The target is the bacterial DNA-directed RNA polymerase subunit omega.

Target sequence: MVCLDEVTPVIKPTLEELLDQVENKYALVIATAKRARQVKDGSLPMVDIDSANPVTVALEEIATGKIRVEE

Starting nanobody, numbered sequentially along the chain: QVQLVESGGGLVQPGGSLRLSCAASGFTVDDYLMGWFRQDPGKEREFVAALLPGGGLTAYADSVKGRFTISRDNAKNTLYLQMNNPKPEDTAVYYCARGDTGFRPKDESEYDYWGQGTQVTVSS

Structure prediction before any mutation:
């Protein structure tokens, strides 16, 4: 879940927000969709966050380098 | 302790090329958000390029797209900025920076460690 807080400075982006910032848009979409499906299907998250949303988990994993994105 | 040391700056003619290096110690560059910023005297620091953790995703400022390329050499633990076809407006001090996550790679506030900078001057 992405939320805006005054005390929690890290505002996690939606997929659309991250897509706007990176050059490798196709690779990001594919990596996010693939990993979100794995998480939805029961794969364990590689990150410890307060969201069960598979897309949010996948984005965190990608943004922290736990999932490598290939061109 | 985390250190970032930029090098490779200097005077370059318009249309030439220059490669900046950022030697990192105290951490592995592949694991972090790594970026280049630049600053003219009296102005705010401006985003140039970033390489997200893991190295497969890149971001560029519109003003440098197609001319500058960010890359890294994991064996040397070094980040690079290849500056092709530089223009006088690219004259600035260039800073290497590290952040923890790649959520907003163009946002200066994502970066918590900074080098001391290297001057690039593009002759007019």
């Amino acid at each position: 879940m992405v939320c805006l807080d005054e005390v929690t400075p890290v505002i996690k982006p939606t997929l659309e927000e991250l897509l706007d910032q990176v050059e490798n848009k196709y690779a990001l979409v594919i990596a996010t969709a693939k990993r979100a499906r794995q998480v939805k299907d029961g794969s364990l998250p590689m990150v410890d966050i307060d969201s069960a949303n598979p897309v949010t988990v996948a984005l965190e994993e990608i943004a922290t380098g736990k999932i490598r994105v290939e061109e | 302790q985390v250190q970032l040391v930029e090098s490779g700056g200097g005077l370059v003619q318009p249309g030439g090329s220059l490669r900046l290096s950022c030697a990192a110690s105290g951490f592995t560059v592949d694991d972090y958000l790594m970026g280049w910023f630049r600053q003219d005297p009296g102005k705010e620091r401006e985003f140039v390029a970033a390489l997200l953790p893991g190295g497969g995703l890149t971001a560029y400022a519109d003003s440098v797209k197609g001319r500058f390329t960010i890359s890294r050499d994991n064996a040397k633990n070094t980040l690079y900025l290849q500056m092709n076809n530089p223009k006088p407006e690219d004259t600035a001090v260039y800073y290497c920076a590290r952040g923890d996550t790649g959520f907003r790679p163009k946002d200066e506030s994502e970066y918590d460690y900074w080098g001391q900078g290297t001057q690039v001057t593009v002759s007019s």

All structures here are computed, so read every binding outcome as a prediction rather than a measurement.

## Candidate 1

Q: In the binder, Leu57 (CDR2) packs against target Asn24, Leu28 and Val69, and Thr101 (CDR3) against target Thr64. What does L57R + T101G do?

A: Predicted binding is sharply reduced, and no reliable pose emerges. Arginine may suit this largely nonpolar patch poorly, while glycine removes packing and loosens the loop.

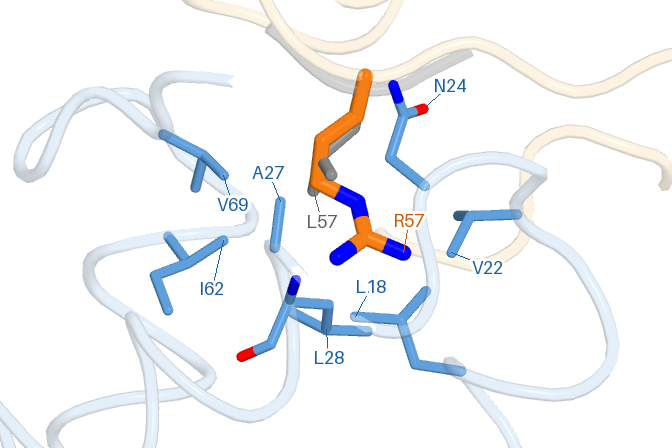
L57R overlaid on the earlier pose near target Leu28 and Val69, with the old side chain gray, the new one orange and target residues blue. Throughout, dashed lines are the polar contacts of just the one model drawn; the text follows the consensus of the predictions, so the two can differ.

## Candidate 2

Q: Binder Asp30 (CDR1) and Gly54 (CDR2) bond to target Arg68. In CDR3, Phe103 covers target Val10, Lys12, Pro13, Glu60 and Ala63, and Pro105 meets target Gln21. How does D30E + G54N + F103N + P105H fare?

A: It scores far below the running best and cannot be placed confidently. Losing phenylalanine's broad nonpolar surface is one possible cause.

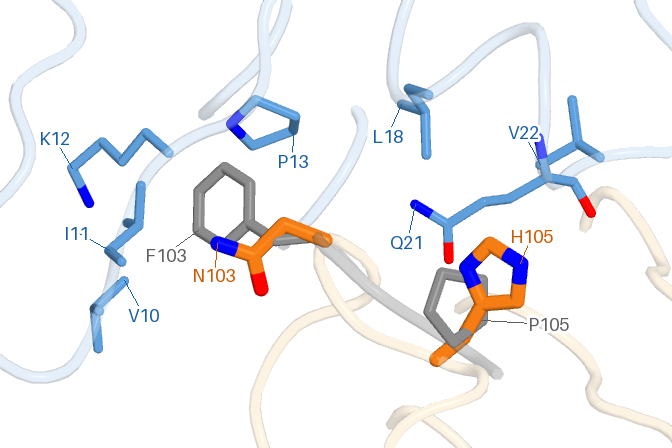
F103N + P105H overlaid on the earlier pose near target Pro13 and Gln21.

## Candidate 3

Q: Target Arg68 forms a salt bridge with binder Asp30 and a hydrogen bond with binder Gly54's backbone. What follows from D30Q + G54Q?

A: Predicted binding is essentially unchanged. Both bonds go, and Gln54 rests against target Gly65. Binder Arg72 also no longer sits near Arg68, so relieved repulsion may offset the loss.

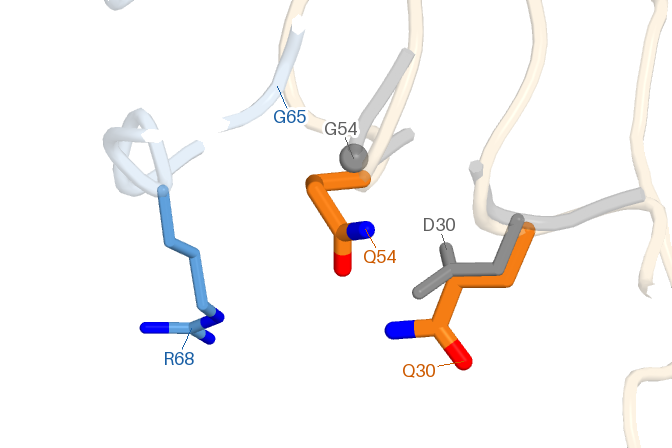
D30Q + G54Q beside target Gly65 and Arg68.

## Candidate 4

Q: Binder Asp31 grazes target Thr64, Pro53 contacts target Ala63 and Thr64, and Phe103 covers the target's Pro13 patch. Binder Arg104 bonds to target Glu17 and Ile11's backbone. What about D31Q + P53A + F103Y + R104N?

A: Predicted binding is reduced. Tyr103 hydrogen-bonds to target Glu60 and Gln21, but Ala53 and Asn104 only skim the target. Their shorter reach probably outweighs the gains.

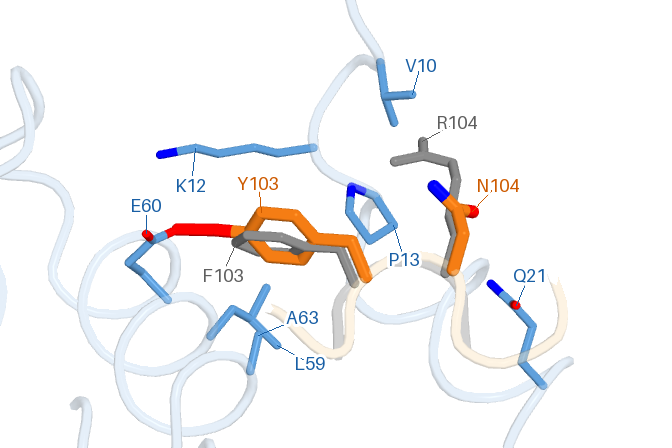
F103Y + R104N near target Pro13, Gln21 and Glu60.

## Candidate 5

Q: Binder Arg104 lies against target Ile11, hydrogen-bonds to its backbone and pairs with target Glu17. What happens with R104Y?

A: Predicted binding is improved, making this the running best. Tyrosine keeps the hydrogen bond and spreads across target Ile11, Lys12 and Pro13, while binder Phe103 gains a backbone bond to target Gln21. These gains seem to repay the lost salt bridge.

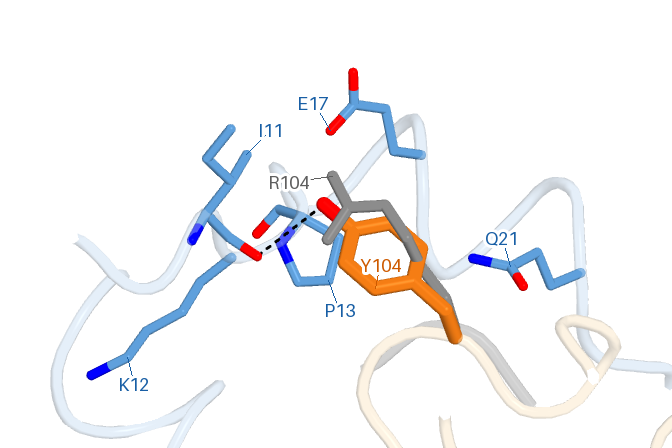
R104Y beside target Ile11, Lys12, Pro13 and Glu17.

## Candidate 6

Q: In the binder's CDR3, Asp100 has no stable contact, Thr101 meets target Thr64, and Phe103 and Tyr104 flank target Pro13. How does D100V + T101R + F103I + Y104R compare?

A: It scores above the running best and replaces it. Arg101 keeps Thr64, forms a salt bridge with target Glu60 and takes over the bond to target Ile11's backbone. Ile103 nestles against Ile11 and Pro13, Arg104 rests on target Glu17, and Val100 brushes the surface. Arg101's reach may help, though no mutation is isolated.

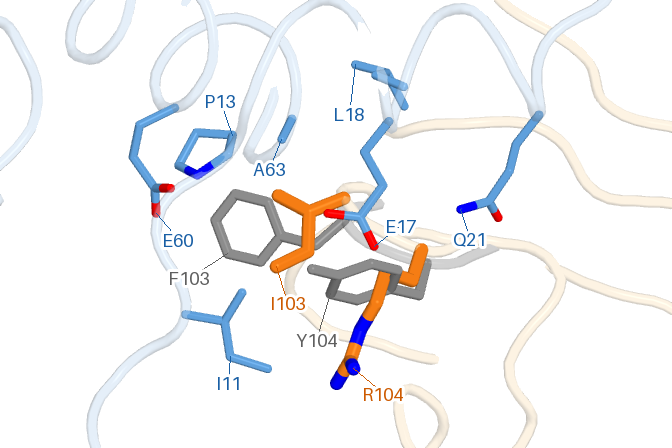
F103I + Y104R near target Ile11, Pro13 and Glu17.

## Candidate 7

Q: Binder Gly102 shares a backbone hydrogen bond with target Ala63. What is the effect of G102E?

A: Predicted binding is greatly reduced. The bond survives, but binder Arg101 and Ile103 lose their hold on target Ile11. The added side chain probably distorts the loop, and its charge may suit the acidic surroundings poorly.

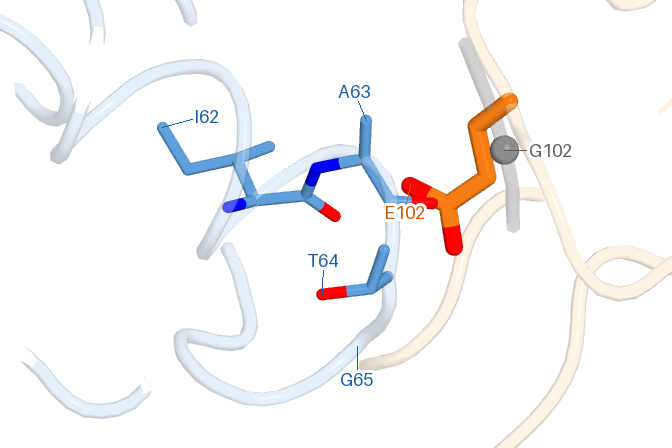
G102E beside target Ala63 and Thr64.

## Candidate 8

Q: Neither binder Val29 (CDR1) nor Glu110 (CDR3) touches the target consistently. What comes of V29I + E110Y?

A: With predicted binding improved, this becomes the running best. Ile29 stays off the target and Tyr110 only grazes target Ile11, but binder Arg104 regains its Ile11 packing and Glu17 salt bridge. The benefit may be indirect, through loop positioning or less negative charge.

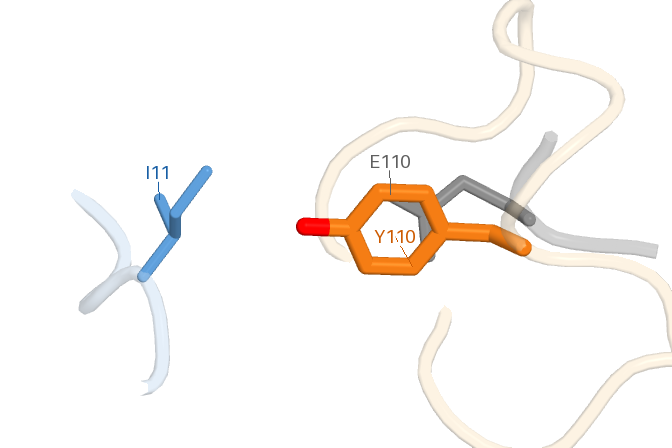
E110Y beside target Ile11.

## Candidate 9

Q: Binder Gly56 (CDR2) bonds to target Asn24, and Arg101 to target Ile11 and Glu60. Pro105 meets target Gln21, and Tyr110 skims Ile11. Where does G56D + R101K + P105L + Y110D land?

A: It scores far below the running best, without a dependable pose. New negative charges may clash with this acidic target, and lysine may not reproduce arginine's bonds.

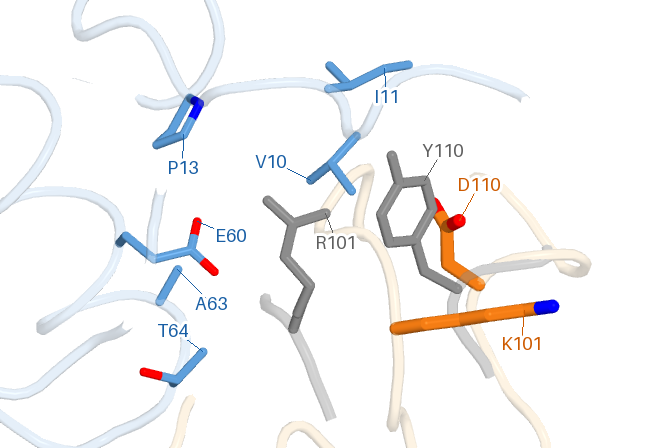
R101K + Y110D overlaid on the earlier pose near target Ile11 and Glu60.

## Candidate 10

Q: Through their backbones, binder Gly56 bonds to target Asn24 and binder Lys106 (CDR3) to target Gln21. What does G56F + K106F bring?

A: Predicted binding is strongly reduced, and the pose is uncertain. Position 56 may need glycine's flexibility, or the rings may crowd these polar contacts.

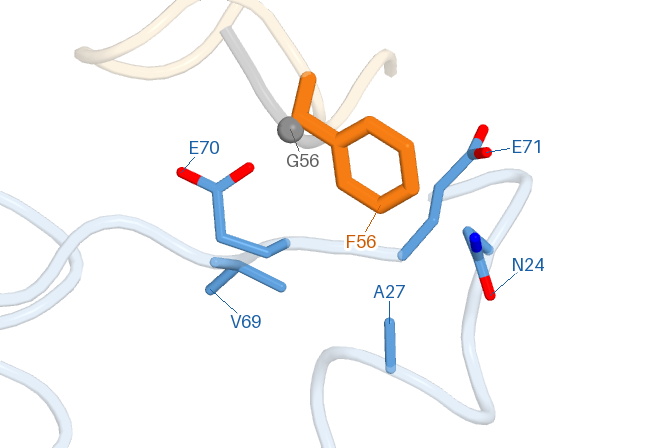
G56F near target Asn24 and Val69.

## Candidate 11

Q: Binder Ile103 packs against target Ile11, Pro13 and Ala63, while Arg104 spans target Ile11 and Glu17. How does I103M + R104V do?

A: The pair scores far below the running best. Both positions let go of Ile11, and Val104 merely brushes target Gln21. Valine is probably too short, and it cannot form the salt bridge.

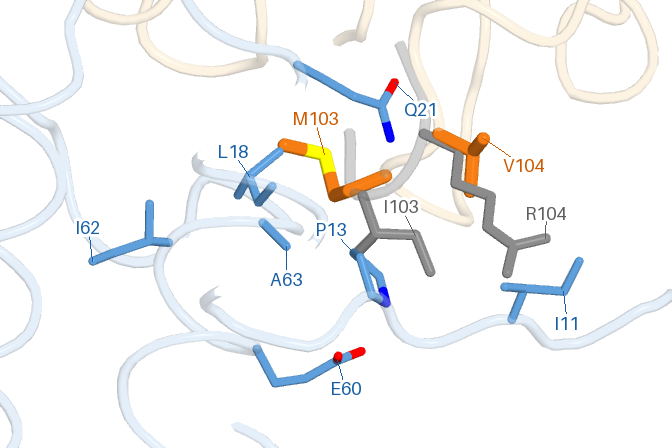
I103M + R104V near target Ile11, Pro13 and Gln21.

## Candidate 12

Q: Binder Leu57 sits against target Asn24, Leu28 and Val69, and Arg104 pairs with target Glu17. What results from L57F + R104Y?

A: Predicted binding is much reduced. Phe57 leaves Asn24 for target Ala27 and Ile62, and binder Gly56 loses its Asn24 bond. Tyr104 trades the salt bridge for a hydrogen bond. Tyrosine helped earlier, suggesting that Phe57 displaces CDR2, but CDR3 has changed since, so either mutation could be responsible.

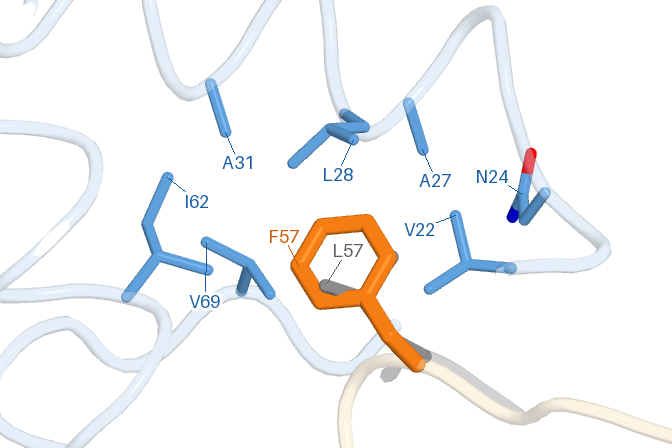
L57F among target Ala27, Leu28, Ile62 and Val69.

## Candidate 13

Q: Binder Asp31 skims target Thr64, and Pro105 rests on target Gln21. What does D31W + P105L change?

A: Predicted binding is reduced. Trp31 reaches target Arg68 and Leu105 adds a backbone bond to Gln21. However, binder Leu52 leaves target Val22, and Pro53 slides from target Ala63 and Thr64 to Gly65. That CDR2 shift may cost more than the new contacts return.

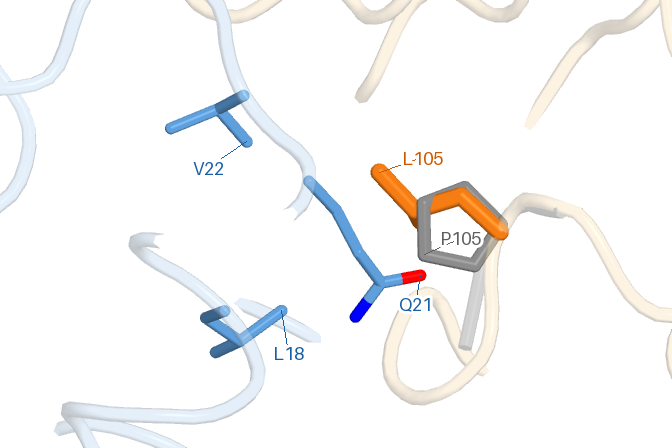
P105L beside target Leu18, Gln21 and Val22.

## Candidate 14

Q: Binder Ile103 touches target Ile11, Pro13 and Ala63. What happens with its isomer, in I103L?

A: It scores below the running best. Leucine gains a backbone bond to target Gln21 but loses Ala63, and binder Arg101 leaves target Thr64. Shape appears to matter here alongside hydrophobicity.

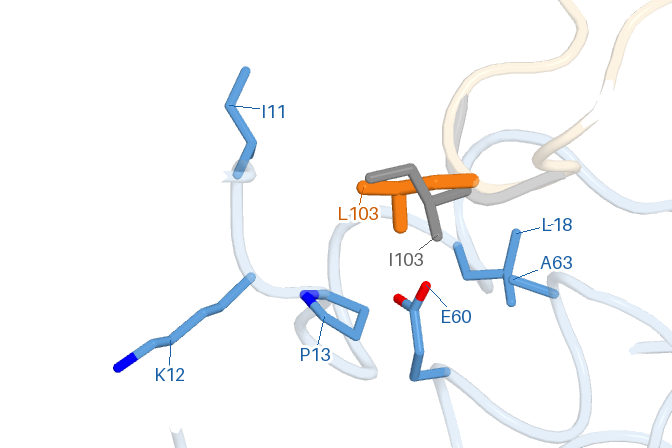
I103L near target Ile11, Pro13 and Ala63.

## Candidate 15

Q: In the binder's CDR2, Leu57 covers target Leu28 and Val69, Thr58 bonds to target Glu23 and Asn24, and Ala59 grazes target residues 21–23. Binder Lys106 bonds to target Gln21. What about L57K + T58A + A59V + K106P?

A: Predicted binding is heavily reduced, with no convincing pose. Possible causes include a charge on the nonpolar patch, the missing threonine hydroxyl and proline's lack of a backbone NH.

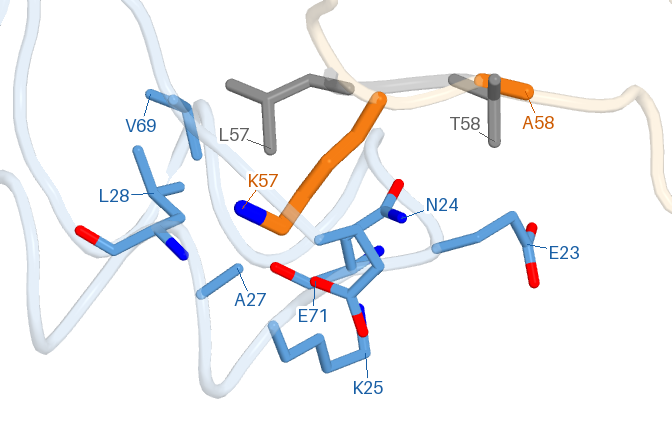
L57K + T58A overlaid on the earlier pose near target Glu23, Asn24 and Leu28.

## Candidate 16

Q: Binder Arg104 packs against target Ile11 and forms a salt bridge with target Glu17. How does R104T fare?

A: This mutation alone scores far below the running best. Threonine loses both partners and only skims target Gln21. Asparagine and valine did likewise, whereas tyrosine kept Ile11, suggesting that reach is central.

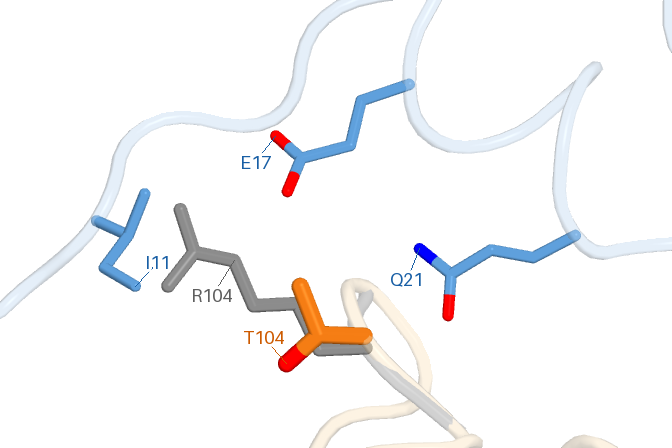
R104T near target Ile11, Glu17 and Gln21.

## Candidate 17

Q: Binder Leu52 meets target Val22, Val100 brushes target Ala63 and Thr64, Ile103 covers the target's Pro13 patch, and Lys106 holds target Gln21. What follows from L52W + V100T + I103T + K106Q?

A: Predicted binding is markedly reduced. Trp52 adds target Leu18 and Gln106 still bonds to Gln21, but Thr103 moves to target Thr14 and Leu18, and binder Pro53 loses Ala63 and Thr64. Both loops probably shift from their earlier fit.

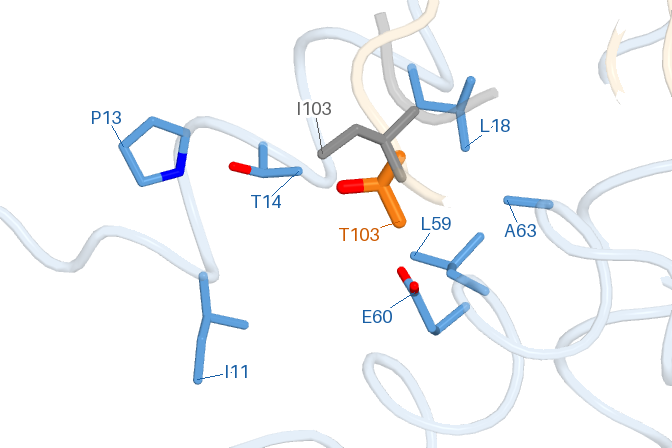
I103T near target Pro13, Thr14 and Leu18.

## What this target wants

Candidate 8 is the best overall. It carries V29I + D100V + T101R + F103I + E110Y and scores far above the start, with a confidently predicted interface.

Final sequence: QVQLVESGGGLVQPGGSLRLSCAASGFTIDDYLMGWFRQDPGKEREFVAALLPGGGLTAYADSVKGRFTISRDNAKNTLYLQMNNPKPEDTAVYYCARGVRGIRPKDESYYDYWGQGTQVTVSS

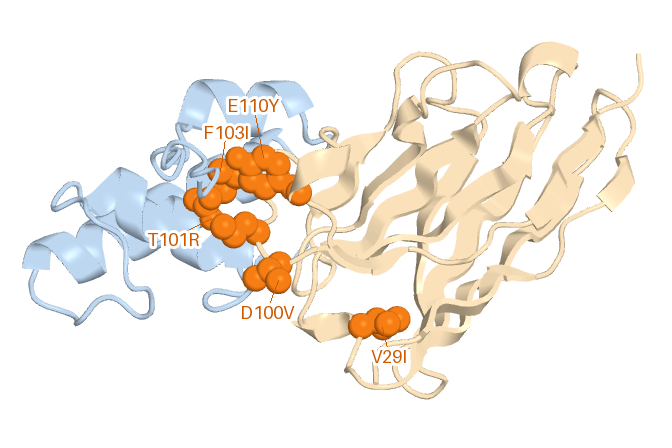
The final complex, with the target pale blue, the binder pale orange and side chains that differ from the start as orange spheres.

In the binder's CDR3, the predictions favor Arg101 reaching target Glu60 and Ile11's backbone, glycine at 102 beside target Ala63, and a well-fitted hydrophobic side chain at 103, isoleucine over leucine. Position 104 needs length to reach target Ile11, with arginine also pairing with Glu17. Binder Pro105 and Lys106 hold target Gln21.

In CDR2, they favor keeping Leu52 on target Val22, Pro53 on Ala63 and Thr64, and Leu57 on Leu28 and Val69. Binder Gly56 and Thr58 bond to target Asn24, while framework Tyr60 and Lys65 meet target Glu23. These CDR2 preferences are less certain, since none was tested alone. The bonds to target Arg68 appear dispensable.

The predictions argue most directly against glutamate at binder position 102 and short side chains at 104. More tentatively, they disfavor polar replacements at 103, replacing Gly56, and charged or aromatic side chains at 57.